Designing a nanobody against a putative peroxiredoxin from Sphingobium

Target: MRDLRIIVTTGDAERLRGALVLACAQAALGGQASIFLQLDAVGLLQPSTQAPRDDAHRAAGLPTLATLVEEAVALGVTLTACQSGLALYRLSVGELPDGVEVGGPVSFLQATHDQARLILA

Starting nanobody, numbered sequentially along the chain: QVQLVESGGGLVQAEGSLRLSCLVSGDIGSIYVLGWYRQAPGKQREFVARITFNGNTKYADSVRGRFTISKDNSKKTLYLQMGSLQPEDTAVYYCRLYDGRGYWGQGTQVTVSS

All structures and binding effects described here are predicted by computation, not measured in a laboratory.

1. Problem: The binder's R96, in CDR3, forms a salt bridge with target E71 and rests against L75. How does R96->K change predicted affinity?

Solution: It probably leaves it unchanged. Lysine keeps both contacts, as suits another long, positive side chain, though binder R101 loses touch with target L62. The starting design remains the parent sequence, the best so far.

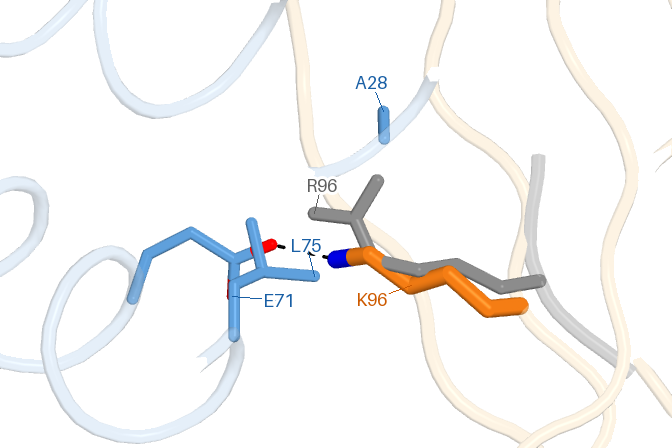
R96->K beside target A28, E71 and L75, with the old side chain gray, the new one orange and target residues blue. In every panel, a dashed line is a polar contact in that particular model; some don't hold up in repeat predictions, and the text doesn't count them.

2. Problem: R96->Y replaces the same salt-bridging arginine with an aromatic residue. Can this variant out-bind the parent sequence?

Solution: Yes, by a wide predicted margin, and the swap is kept. Tyrosine packs against target A28 and L75 and hydrogen-bonds to the A28 backbone. The salt bridge goes, as do binder Y98's hydrogen bond to target V21 and binder R101's contact with L62. A ring probably suits this nonpolar patch better than a charged chain.

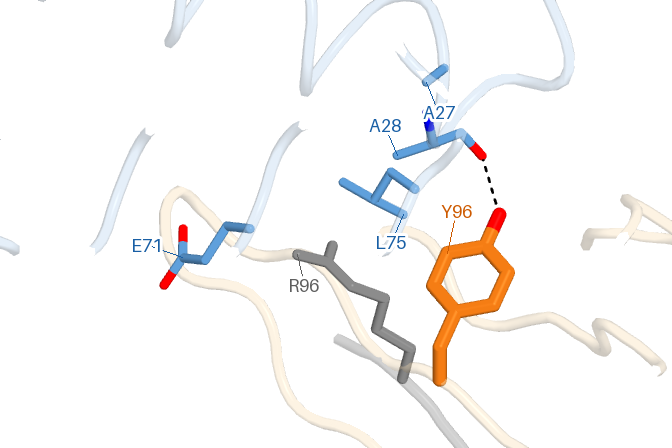
R96->Y with target A27, A28, E71 and L75.

3. Problem: The binder's Y98, also in CDR3, lies against C24, A25 and A28 on a target helix. Does Y98->G leave affinity intact?

Solution: No, predicted affinity drops. Glycine makes no steady contact with the target, and probably leaves bare the small side chains that the ring covered. Y98 stays.

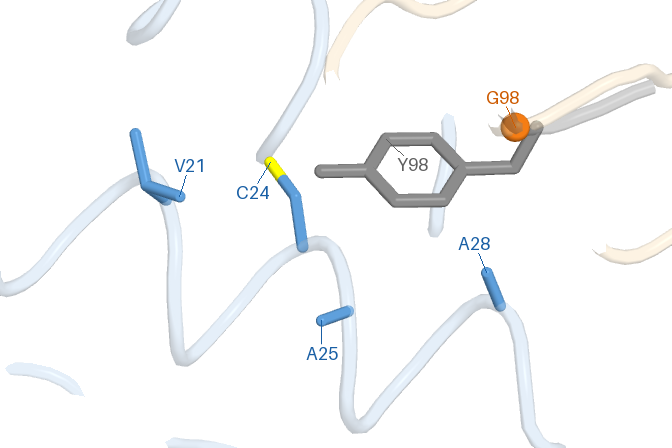
Y98->G with target V21, C24, A25 and A28.

4. Problem: Y98->I puts a branched aliphatic side chain in place of the ring over target C24, A25 and A28. Does it impair binding?

Solution: Yes, predicted binding is severely impaired, and the swap is dropped. No reliable bound arrangement emerges, so contacts cannot explain why it fares worse than glycine. Being hydrophobic appears not to be enough here.

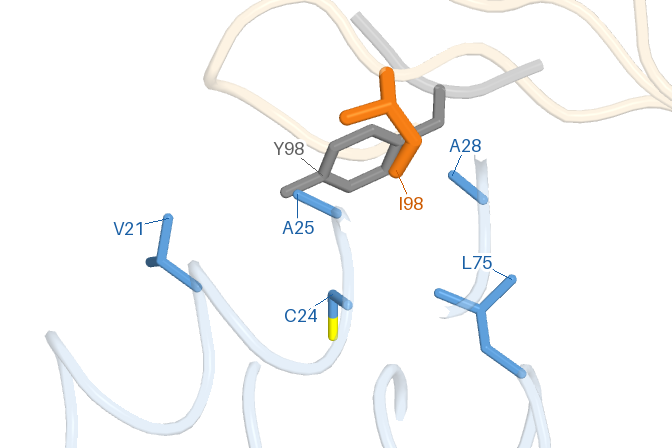
Y98->I with target V21, C24, A25, A28 and L75.

5. Problem: The binder's V33, in CDR1, touches target L29. Is the V33->L variant a stronger or weaker binder than the parent sequence?

Solution: Weaker, by prediction, so valine stays. Leucine reaches target A28 as well as L29, so lost contact is not the explanation. Its shape may fit less comfortably than valine's, which branches next to the backbone.

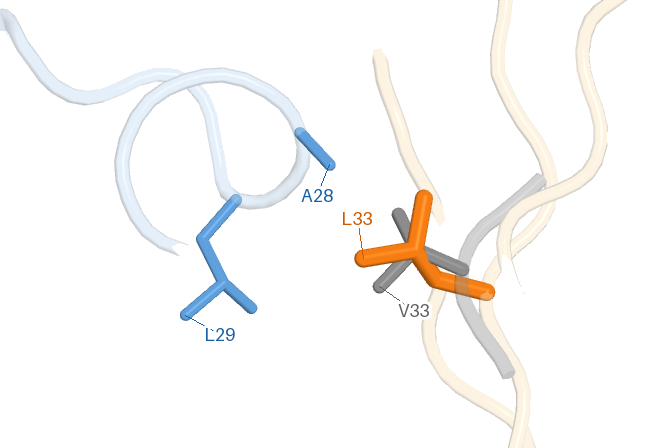
V33->L with target A28 and L29.

6. Problem: The binder's R50, in CDR2, packs against target L29 and hydrogen-bonds to its backbone. How does R50->E change affinity?

Solution: It probably lowers it sharply, and R50 is retained. The model cannot place this variant on the target with confidence. Glutamate is shorter and cannot donate a hydrogen bond to a backbone carbonyl, so an anchor is likely lost.

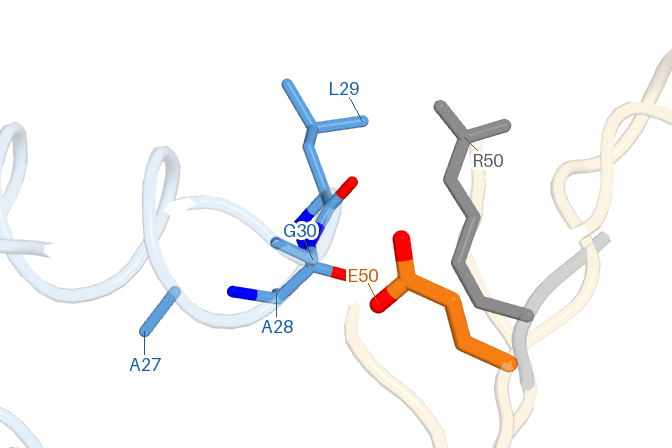
R50->E with target A27, A28, L29 and G30.

7. Problem: The binder's R101, in CDR3, hydrogen-bonds to the backbone of G61 in a target loop. Can the R101->F variant out-bind the parent sequence?

Solution: No, it is predicted to fall short and is set aside. Phenylalanine lies along target G61, L62 and P63, but this packing apparently cannot replace arginine's polar interaction.

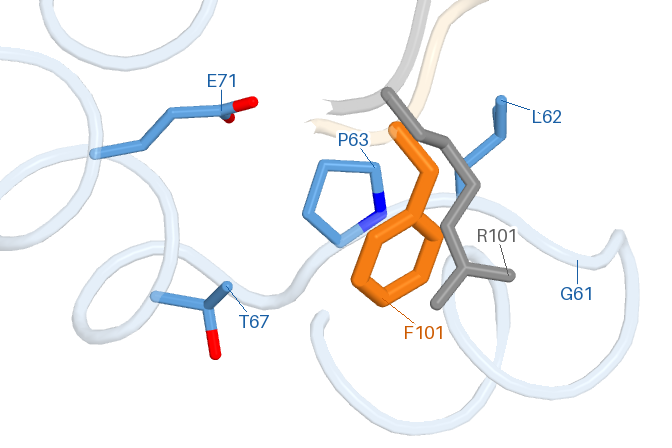
R101->F with target G61, L62, P63, T67 and E71.

8. Problem: V33->I adds a carbon to the binder valine that touches target L29. Does it leave affinity intact?

Solution: Yes, predicted affinity is intact, but with no clear gain V33 stays. Isoleucine contacts target A28 and L29, just as leucine does. It shares valine's branching near the backbone, which may be why it is better tolerated.

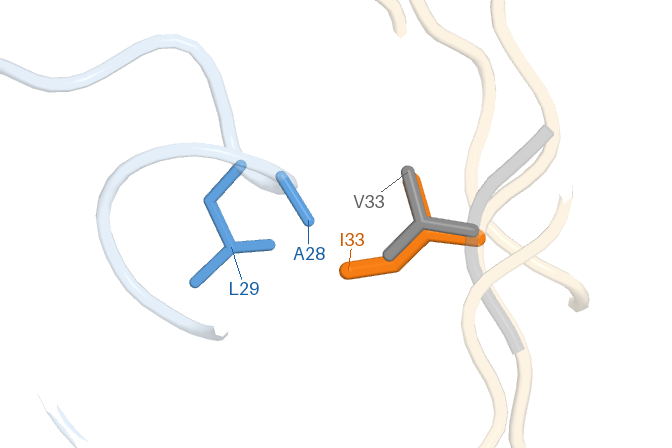
V33->I with target A28 and L29.

9. Problem: Y98->W enlarges the binder ring that covers target C24, A25 and A28. Does it impair binding?

Solution: No, it improves predicted binding and joins Y96 in the parent sequence. Tryptophan keeps those contacts and extends to target V21. Together with the glycine and isoleucine results, this suggests that the helix's small side chains leave room for a broad, flat partner.

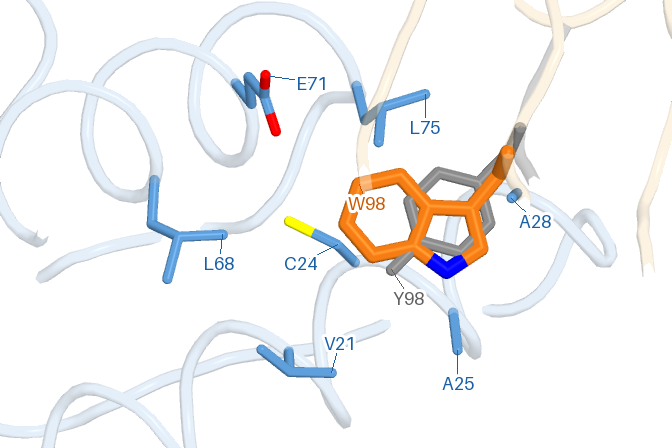
Y98->W with target V21, C24, A25, A28 and L75.

10. Problem: With W98 in place, the binder's V33 touches both target A28 and L29. Is the V33->L variant stronger or weaker than this parent sequence?

Solution: Much weaker, by prediction, and it is discarded. Leucine touches the same residues, but hydrogen bonds vanish elsewhere: from binder Y37 and Y96 to the target's L75 and A28 backbones, and from the binder's G102 backbone to target E71. Leucine's shape may disturb how its neighbors sit.

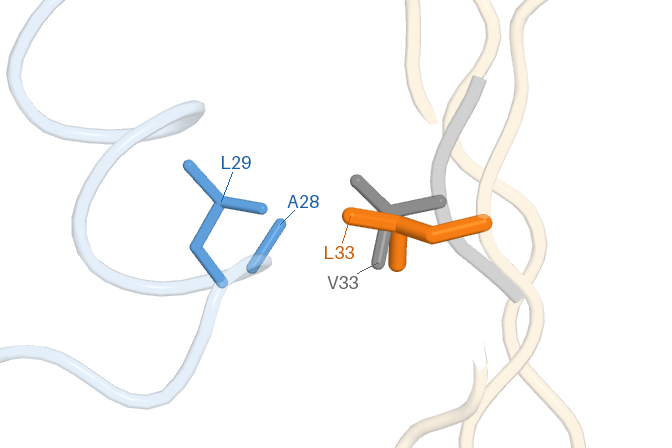
V33->L in the W98 binder, with target A28 and L29.

11. Problem: The binder's Y96 packs against target A28 and L75 and hydrogen-bonds to the A28 backbone. How does Y96->W change affinity?

Solution: It probably lowers it, so Y96 stays. The nanobody docks differently, with tryptophan on target A74 and L75 and away from A28. The double ring may be too large for the space that tyrosine fills.

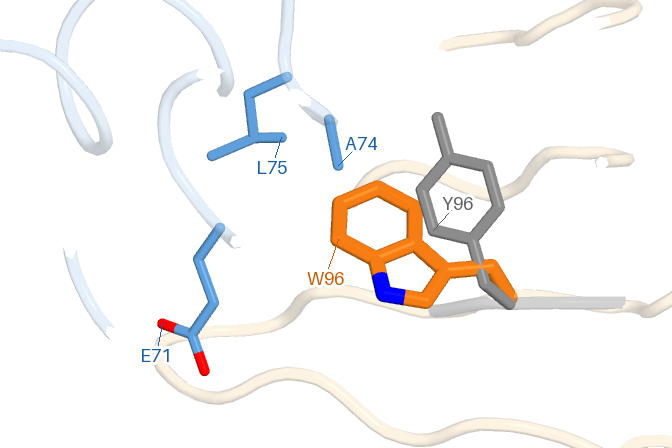
Y96->W with target E71, A74 and L75, the old binder overlaid on the new pose.

12. Problem: The binder's G102, in CDR3, hydrogen-bonds through its backbone to target E71. Can the G102->V variant out-bind the parent sequence?

Solution: Yes, it is predicted to, and the swap is carried forward. Valine keeps the hydrogen bond and adds packing against target E71 and L75. Binder V33 loses contact with A28, and binder Y96 with L75, but filling the space beside glycine apparently outweighs this.

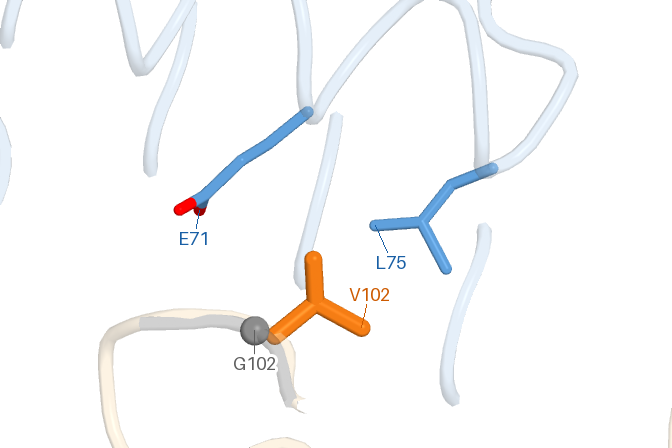
G102->V with target E71 and L75.

13. Problem: The binder's Y96 now rests on target A28 and hydrogen-bonds to its backbone. Does Y96->F, which removes the hydroxyl, leave affinity intact?

Solution: Yes, computed affinity is about the same, and the parent sequence keeps Y96. Phenylalanine still packs on target A28, and binder V33 regains contact there. The ring therefore seems to matter more than the hydrogen bond.

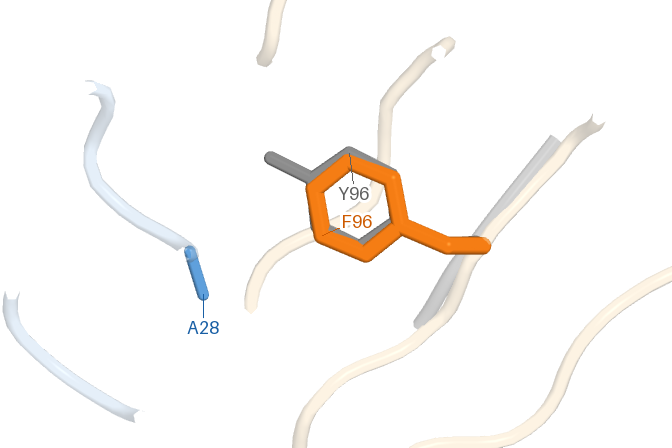
Y96->F with target A28.

14. Problem: In the current parent sequence, binder R101 touches target P63 and forms a salt bridge with E71. Does R101->L impair binding?

Solution: Yes, predicted binding suffers greatly, and R101 stays. Leucine keeps the P63 contact, but the salt bridge is gone, along with binder V102's backbone hydrogen bond to E71. As with phenylalanine, a nonpolar side chain seems unable to stand in for arginine.

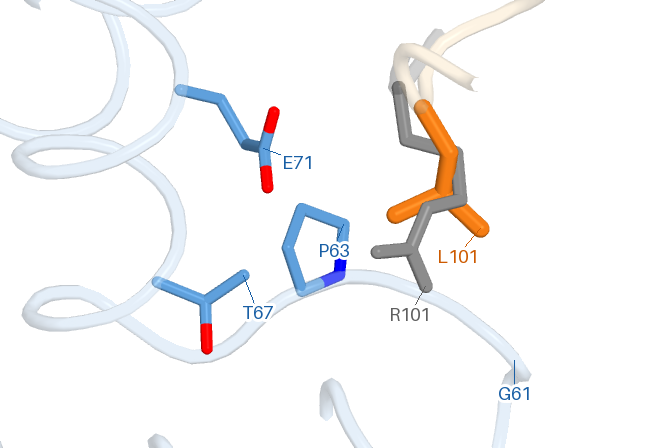
R101->L with target G61, P63, T67 and E71.

15. Problem: The binder's K58, in CDR2, lies against G30 in a target loop. Is the K58->W variant stronger or weaker than the parent sequence?

Solution: Neither: it is predicted to be about on par, and K58 stays. Tryptophan only grazes target M1, L29 and G30, suggesting a peripheral position where extra bulk finds little to grip.

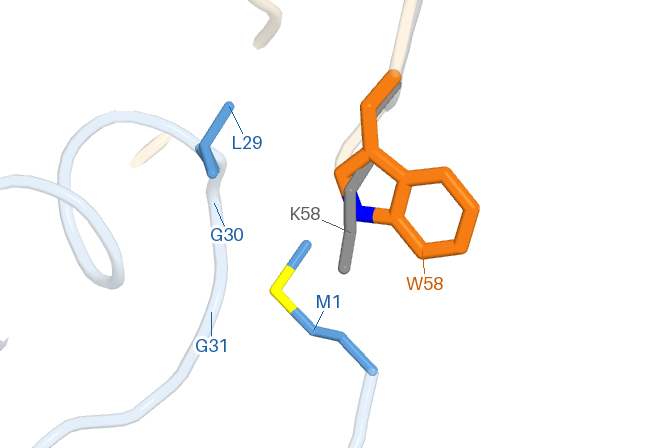
K58->W with target M1, L29, G30 and G31.

16. Problem: R50->W replaces the binder arginine that packs on target L29 and hydrogen-bonds to its backbone. How does this change affinity?

Solution: It probably lowers it greatly, and the swap is not kept. As with glutamate, no dependable complex is predicted, leaving no contacts to inspect. Both results suggest a need for arginine's reach and hydrogen-bond donors.

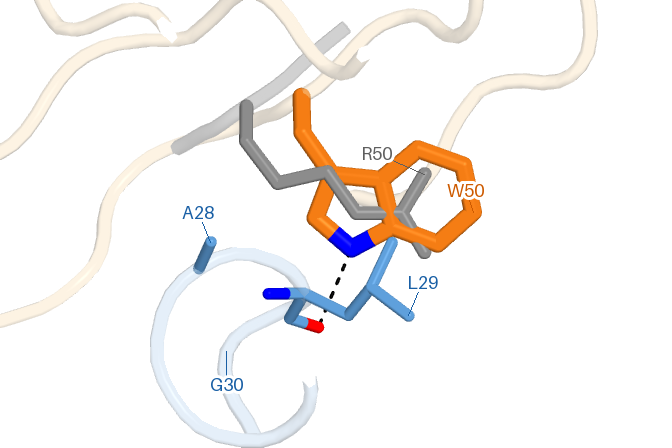
R50->W with target A28, L29 and G30.

17. Problem: The binder's V102 packs against target E71 and L75, and its backbone hydrogen-bonds to E71. Can the V102->Y variant out-bind the parent sequence?

Solution: No, it is predicted to fall far short, so V102 stays. Tyrosine touches target C24, A28, E71 and L75 and hydrogen-bonds to the C24 and A28 backbones, but the nanobody shifts. The backbone bond to E71 is lost, as are binder R101's salt bridge, binder Y37's hydrogen bond to L75 and binder W104's contact with A74. The ring probably makes room for itself at its neighbors' expense.

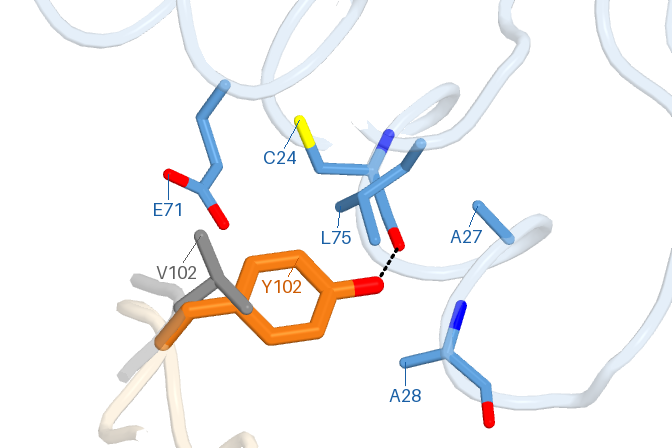
V102->Y with target C24, A27, A28, E71 and L75.

The best design carries R96->Y, Y98->W and G102->V. It is predicted to bind far better than the start, with a confidently modelled interface.

Final sequence: QVQLVESGGGLVQAEGSLRLSCLVSGDIGSIYVLGWYRQAPGKQREFVARITFNGNTKYADSVRGRFTISKDNSKKTLYLQMGSLQPEDTAVYYCYLWDGRVYWGQGTQVTVSS

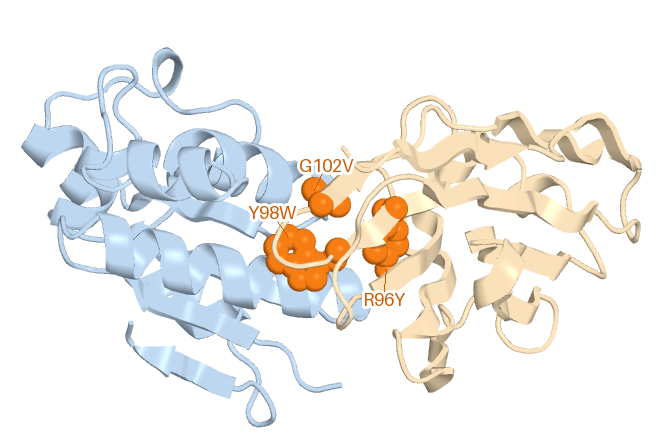
The final complex, with the target pale blue, the binder pale orange and the side chains that differ from the start as orange spheres.

Against this target, the predictions favor well-fitted nonpolar CDR3 side chains on the helical surface formed by C24, A25, A28 and L75. On the binder, that means a single aromatic ring at 96 (tyrosine or phenylalanine), tryptophan at 98 and a compact valine at 102. They also favor arginine at 50 for the target's L29 backbone, arginine at 101 for target E71, and valine or isoleucine at 33 beside target L29. Binder position 58 tolerates lysine or tryptophan. The binder's framework residues Y37, F47 and W104 complete the interface but are untested.

The predictions disfavor replacing either arginine, glycine or isoleucine at 98, leucine at 33, and oversized rings such as tryptophan at 96 or tyrosine at 102. Added contacts appear to help only when the rest of the interface can stay seated.